The target is a bacterial 4a-hydroxytetrahydrobiopterin dehydratase.

Target sequence: MTEDQALTEAEIQEFLNTYSNWELRDGWIRRKYGTPGWSHTLMLVNTIGYLAEAGNHHPDLSVGYAAVTVKLQTHKVHAITGKDISLAKKIEETVLWQPEADSPLDGFPKKWVH

Starting binder sequence: GNLRITSDYYFPNGMRAEIVIRDDDDGEPEFTITWSDEPPDPEGIPPEHKDRTLGGEIQRLADAFLELKRRQ

The two are predicted to dock like this:
Amino acid sequence: MTEDQALTEAEIQEFLNTYSNWELRDGWIRRKYGTPGWSHTLMLVNTIGYLAEAGNHHPDLSVGYAAVTVKLQTHKVHAITGKDISLAKKIEETVLWQPEADSPLDGFPKKWVH
Amino acid sequence: GNLRITSDYYFPNGMRAEIVIRDDDDGEPEFTITWSDEPPDPEGIPPEHKDRTLGGEIQRLADAFLELKRRQ
């Protein structure tokens, strides 16, 4: 089985049940991330760009002043594949990450990506 | 508005993306980034693009877009 195989609606729904801020709409899985403003938005865009290159798979993006919408679909097959789900999970894990309470890292006092 | 600017962006692995900036329905700048279906070609990256970041390119295009709007 290759990652280019279209996932079933049930497989996609399993992802959406766990990652409830993502939605399936018009054949794309999507999530909008909010930020405090432009400089943080650009940091987020660069982080997503890094992950896309590292994974050799890319989302479409819509970028506003304080928001980034991530849209994922595998263009070759015009459908959602394991590549889309894998990258979506990595983006979510990375951009929403905060140090644990007992971490030597202090963390940012306010959540800056929503 | 009808003003719209496009540009190519290249990731270090040679993947090309198109960046489009235009006003949204509220007159605020909005960027759309879409990826080429073409295979990555690291040797095809223009030299001036090799040290750029996606966010940096978006900022550069935002500045250009606002300048063009000011002239109109």

All structures and outcomes described here are computed, and none has been measured.

## Mutant 1

Changing binder Ile33 to Lys and Leu54 to Pro is predicted to diminish binding. In the parent, Ile33 pairs its backbone with target Leu61 and rests against Leu61 and Val63, while binder Leu54 meets target Val45 and Asn46. The mutant cannot be placed reliably on the target. A charge among nonpolar side chains or a proline in the binder helix could be responsible.

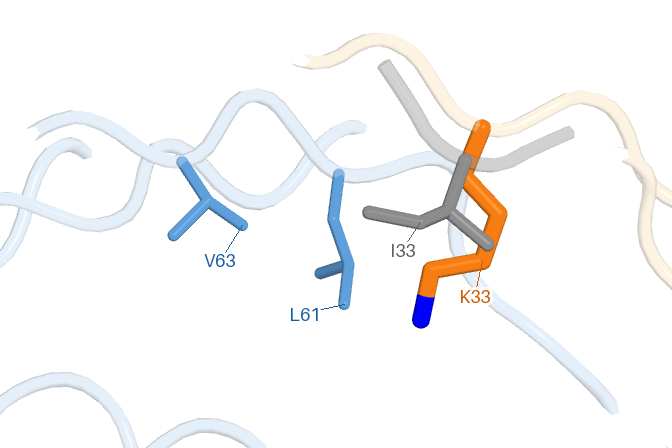
Ile33 to Lys, overlaid on the parent's pose near target Leu61 and Val63, with the old side chain gray, the new one orange and target residues blue. Dashes in these pictures mark polar contacts in a single prediction; a bond that most other predictions lack is treated as absent in the text.

## Mutant 2

Pro40 to Ser is predicted to be neutral, and the parent is kept. Neither residue makes a lasting target contact from this binder loop, which probably explains the tolerance.

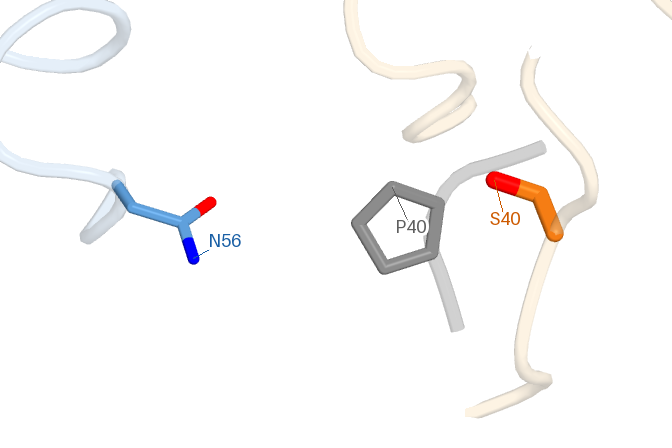
Pro40 to Ser, with target Asn56.

## Mutant 3

With Phe31 to Leu and Gly55 to Gln, the binder ranks lower. Phe31, in its third strand, lies against target Trp38 and Val63, and the backbone of helical Gly55 hydrogen bonds to target Asn46. The mutant's binding mode is uncertain, so lost aromatic surface and crowding at the helix are only possible explanations.

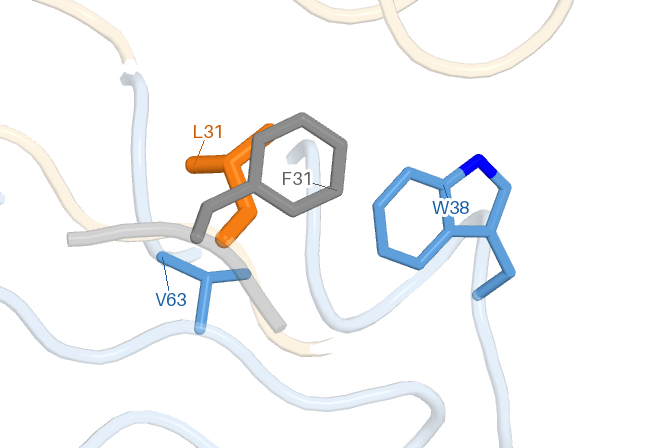
Phe31 to Leu, with target Trp38 and Val63.

## Mutant 4

Ile33 to Arg alone is computed to be unfavorable. No dependable complex emerges, suggesting that the nonpolar patch formed by target Leu61 and Val63 accommodates a long, charged side chain poorly.

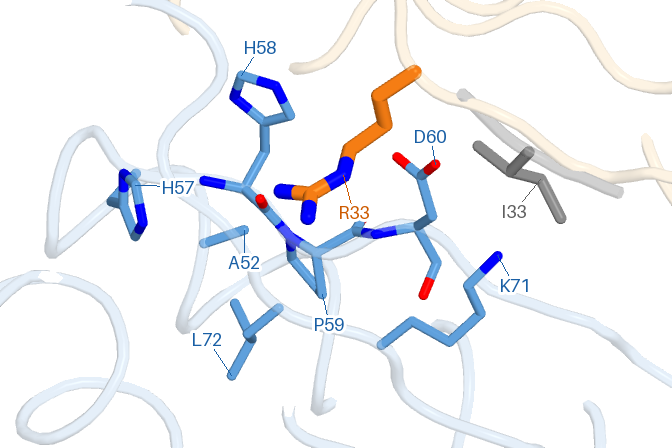
Ile33 to Arg, overlaid on the parent's pose, with target residues including His58, Pro59 and Asp60.

## Mutant 5

The mutant combining Asp37 to His and Ala62 to Ile ranks worse. In the parent, loop residue Asp37 hydrogen bonds to target His75, and helical Ala62 only grazes target Trp38. The mutant has no well-defined placement, and the effect of removing the acid cannot be separated from that of adding bulk.

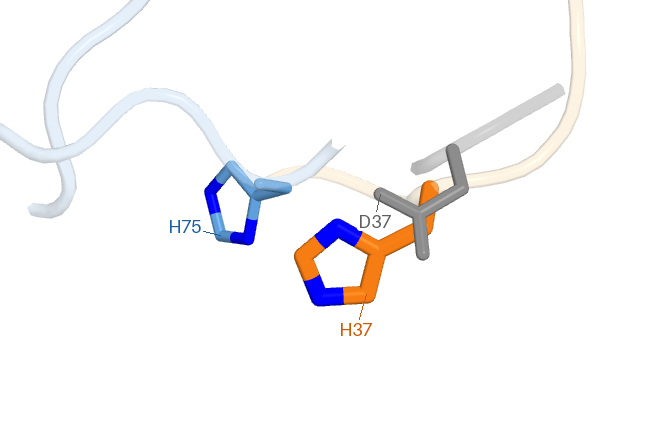
Asp37 to His, with target His75.

## Mutant 6

Together, Met15 to Gln and Ile58 to Leu are predicted to boost binding greatly. In the binder's second strand, Gln15 reaches target His58, whereas methionine had no persistent partner. Binder Leu58 keeps the isoleucine's contacts with target Trp38, Leu42 and Val45 and adds Val63. Leucine branches farther from the backbone, which may suit both the helix and this hydrophobic surface, although neither mutation is tested alone. Both are carried into the new parent.

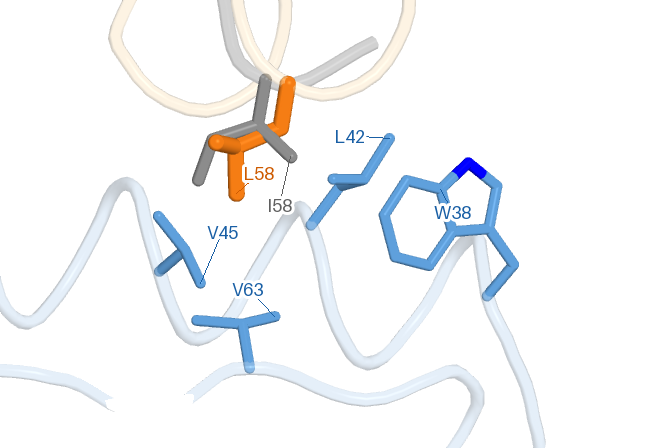
Ile58 to Leu, with target Trp38, Leu42, Val45 and Val63.

## Mutant 7

Glu30 to Asn with Gly55 to Asn ranks far lower. On the binder strand, Asn30 turns a marginal contact with target Ser62 into a hydrogen bond. On the helix, Asn55 touches target Leu42 and bonds to Asn46, previously the partner of the glycine backbone. However, binder Leu58 loses target Val63, and binder Gln59 no longer lies against target Trp38. The larger residue at position 55 may push the helix out of place.

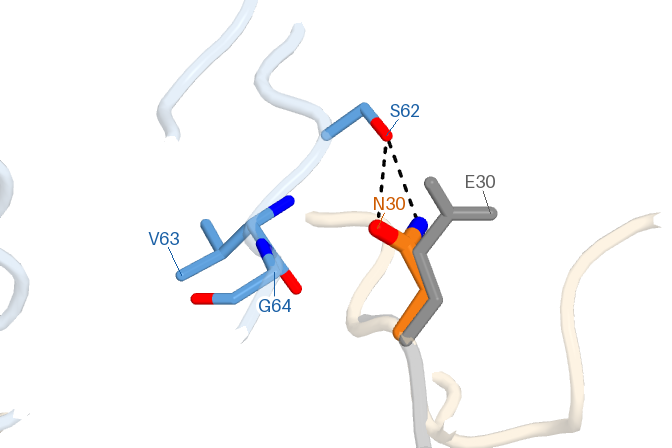
Glu30 to Asn, with target Ser62, Val63 and Gly64.

## Mutant 8

Asp37 to Lys is predicted to be strongly deleterious. The lysine still touches target His75, but the hydrogen bond is gone. A carboxylate can accept a hydrogen bond from histidine and a charged amine cannot, which plausibly accounts for the loss.

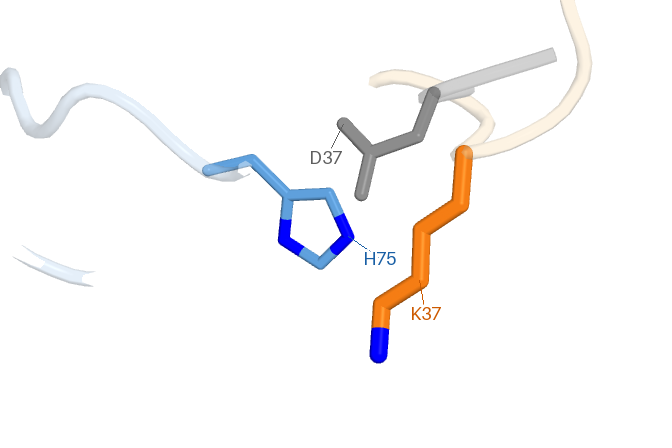
Asp37 to Lys, with target His75.

## Mutant 9

Pairing Asp37 to Ser with Gly44 to Ala is computed to be unfavorable. Serine does not maintain the contact with target His75, while binder loop position 44 has no regular target partner before or after. The missing hydrogen bond is the likelier cause, though alanine could also alter its loop.

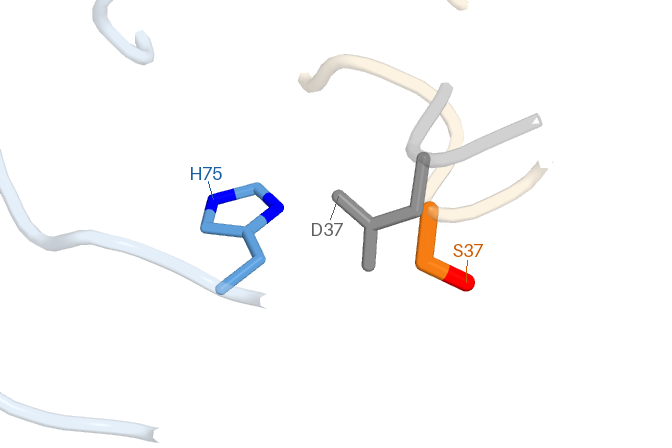
Asp37 to Ser, with target His75.

## Mutant 10

A mutant bearing Leu54 to Gly and Leu58 to Phe ranks far worse. Both parent leucines cover target Val45, and Leu58 also reaches target Trp38, Leu42 and Val63. No reliable binding mode is found for the mutant. Glycine removes nonpolar surface and may loosen the helix, while phenylalanine may fit the site poorly.

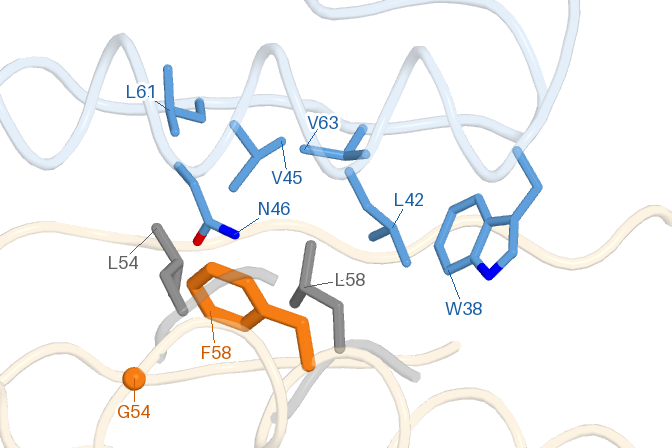
Leu54 to Gly and Leu58 to Phe, overlaid on the parent's pose, with target Trp38, Leu42, Val45, Asn46, Leu61 and Val63.

## Mutant 11

Ile33 to Val and Gly55 to Ala are jointly predicted to diminish binding. Val33 retains both backbone pairing and packing with target Leu61. Ala55 keeps the backbone bond to target Asn46 and gains packing against that residue and Leu42. These contacts do not explain the decline.

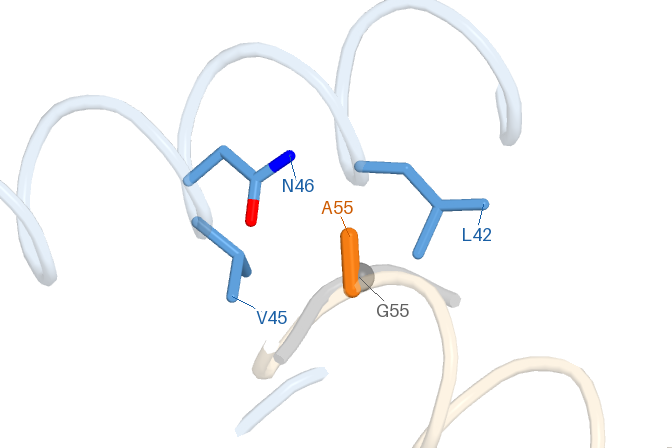
Gly55 to Ala, with target Leu42, Val45 and Asn46.

## Mutant 12

With Gly1 to Ser and Phe11 to Ala, the binder ranks far higher. Its first residue has no sustained target contact in either form. In the first strand, Phe11 lies against target Gly49, Glu53 and His58, of which alanine keeps only His58. Binder Gln15 switches from packing to hydrogen bonding with that histidine, and binder Gln59 loses its packing with target Trp38. The phenyl ring may have crowded this largely polar patch, but its removal is not tested separately. This mutant becomes the parent.

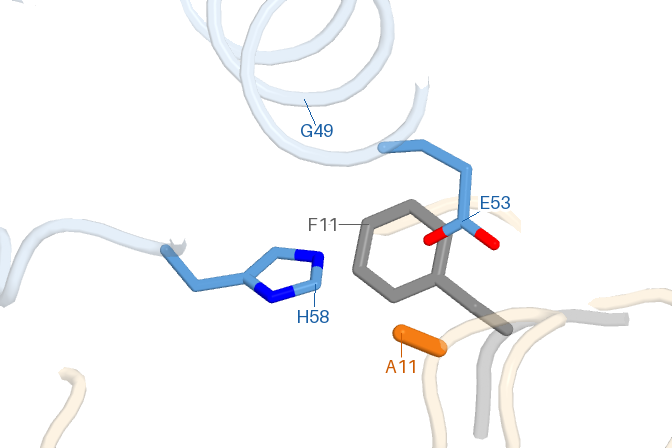
Phe11 to Ala, with target Gly49, Glu53 and His58.

## Mutant 13

Thr32 to Ile plus Ile33 to Trp is computed to be highly unfavorable. In the parent, Thr32 only brushes target Leu61 and Ser62, while Ile33 pairs with and rests on target Leu61. The mutant cannot be positioned with confidence, perhaps because an indole is too large to let the strands pair.

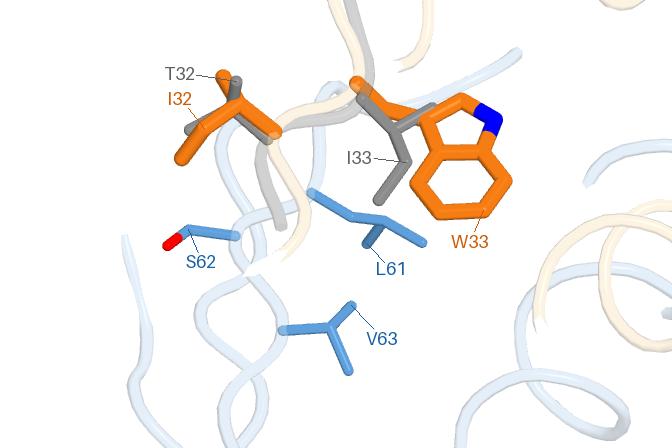
Thr32 to Ile and Ile33 to Trp, overlaid on the parent's pose, with target Leu61, Ser62 and Val63.

## Mutant 14

Asn13 to Ser is predicted to be beneficial. This binder loop residue keeps its backbone bond to target Glu53 and gains a side-chain bond to it, giving up packing there and a bond to target Asn56. Binder Ala11 now touches target Glu53, and binder Gln15 returns from bonding to packing with target His58. The short hydroxyl seems well placed to donate to the carboxylate, and Ser13 is carried forward.

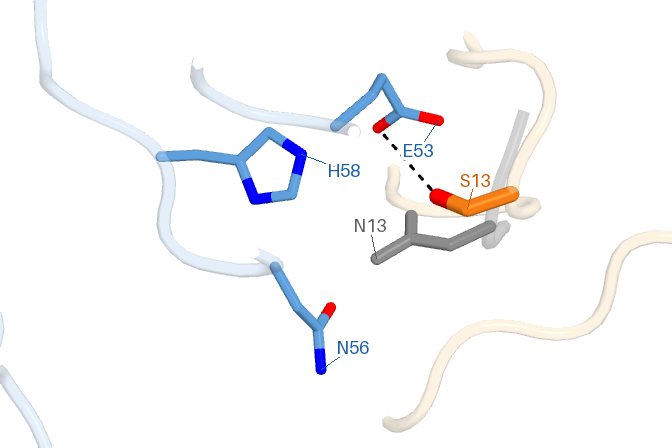
Asn13 to Ser, with target Glu53, Asn56 and His58.

## Mutant 15

Introducing Leu54 to Phe and Leu58 to Phe is predicted to diminish binding sharply. Phe54 extends from target Val45 to Gly49 and Leu61, but Phe58 loses target Val45, and binder Ala11 loses target Glu53. The rings may hold the surfaces apart despite the added contacts.

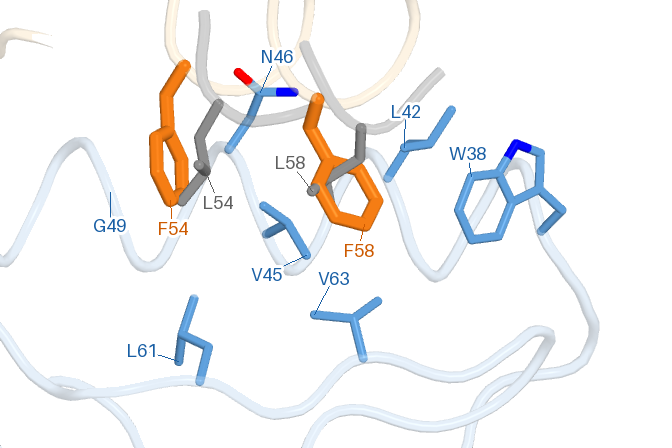
Leu54 to Phe and Leu58 to Phe, with target residues including Leu42, Val45, Gly49, Leu61 and Val63.

## Mutant 16

Phe31 to Ile with Thr34 to Ser ranks lower. Ile31 preserves backbone pairing with target Val63 but loses the ring's packing against Trp38 and Val63. Ser34 only skims target Asp60, which threonine contacts fully. Binder Gln59 gains contact with target Leu42, apparently too little to offset the thinner packing along the strand.

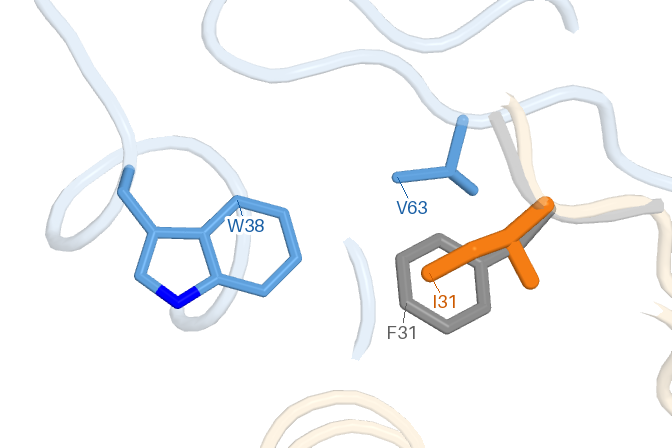
Phe31 to Ile, with target Trp38 and Val63.

## Mutant 17

Asp37 to Glu ranks about level with the parent, which is retained. Both acids touch target His75 and hydrogen bond to it, suggesting that the carboxylate matters more than side-chain length.

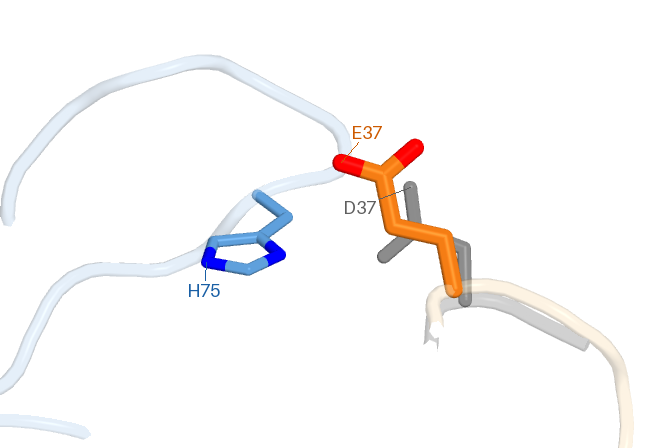
Asp37 to Glu, with target His75.

## Mutant 18

The combination of Glu30 to Trp and Trp35 to His is predicted to be deleterious. Trp30 settles against target Ser62, which the glutamate scarcely reaches. Farther along the strand, His35 preserves the tryptophan's contact with target His58 and its hydrogen bonds to the Pro59 backbone and Asp60. The contacts offer no clear cause, although the smaller ring at position 35 may bury less surface.

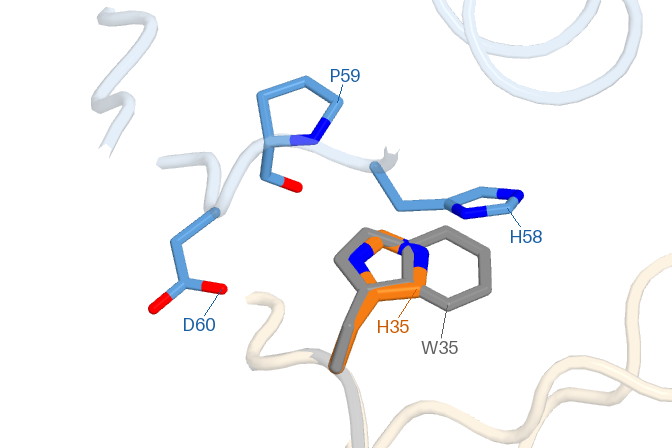
Trp35 to His, with target His58, Pro59 and Asp60.

## Final design and target preferences

The best design carries Gly1 to Ser, Phe11 to Ala, Asn13 to Ser, Met15 to Gln and Ile58 to Leu. It ranks far better than the start, and its interface is predicted with confidence.

Final binder sequence: SNLRITSDYYAPSGQRAEIVIRDDDDGEPEFTITWSDEPPDPEGIPPEHKDRTLGGELQRLADAFLELKRRQ

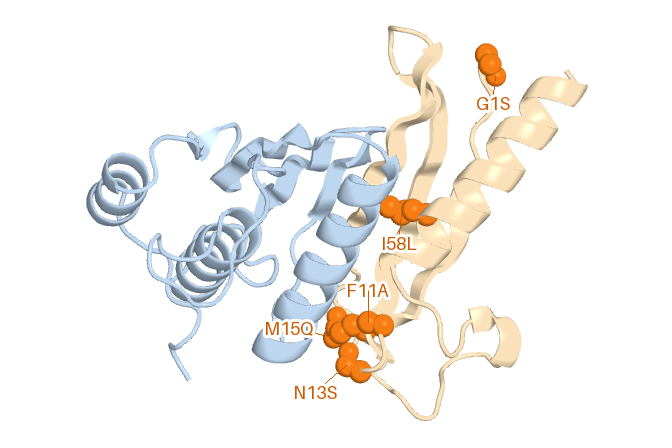
The final complex, with the target pale blue, the binder pale orange and side chains that differ from the start as orange spheres.

The predictions favor a binder strand that pairs with target Leu61 and Val63. Along it, aromatic Phe31 covers target Trp38 and Val63, aliphatic Ile33 meets target Leu61, and Thr34 and Trp35 engage the target stretch from His58 to Asp60. Just beyond, an acid at binder position 37, either Asp or Glu, is preferred opposite target His75.

On the binder helix, they favor leucines at positions 54 and 58 over the nonpolar surface around target Val45, with glycine at 55 beside target Asn46. Binder Gln59, never varied, hydrogen bonds to target Trp38. Around target Glu53 and His58, the preferred binder residues are small or polar: Ala11, Ser13 and Gln15.

The predictions disfavor a positive charge at binder position 33 or 37. With less certainty, since these mutations come only in pairs, they also disfavor aromatic bulk at 11, 33, 54 or 58, proline or glycine at 54, any side chain at 55, and smaller residues at 31 or 33 to 35. Throughout, a close fit appears to matter more than additional contacts.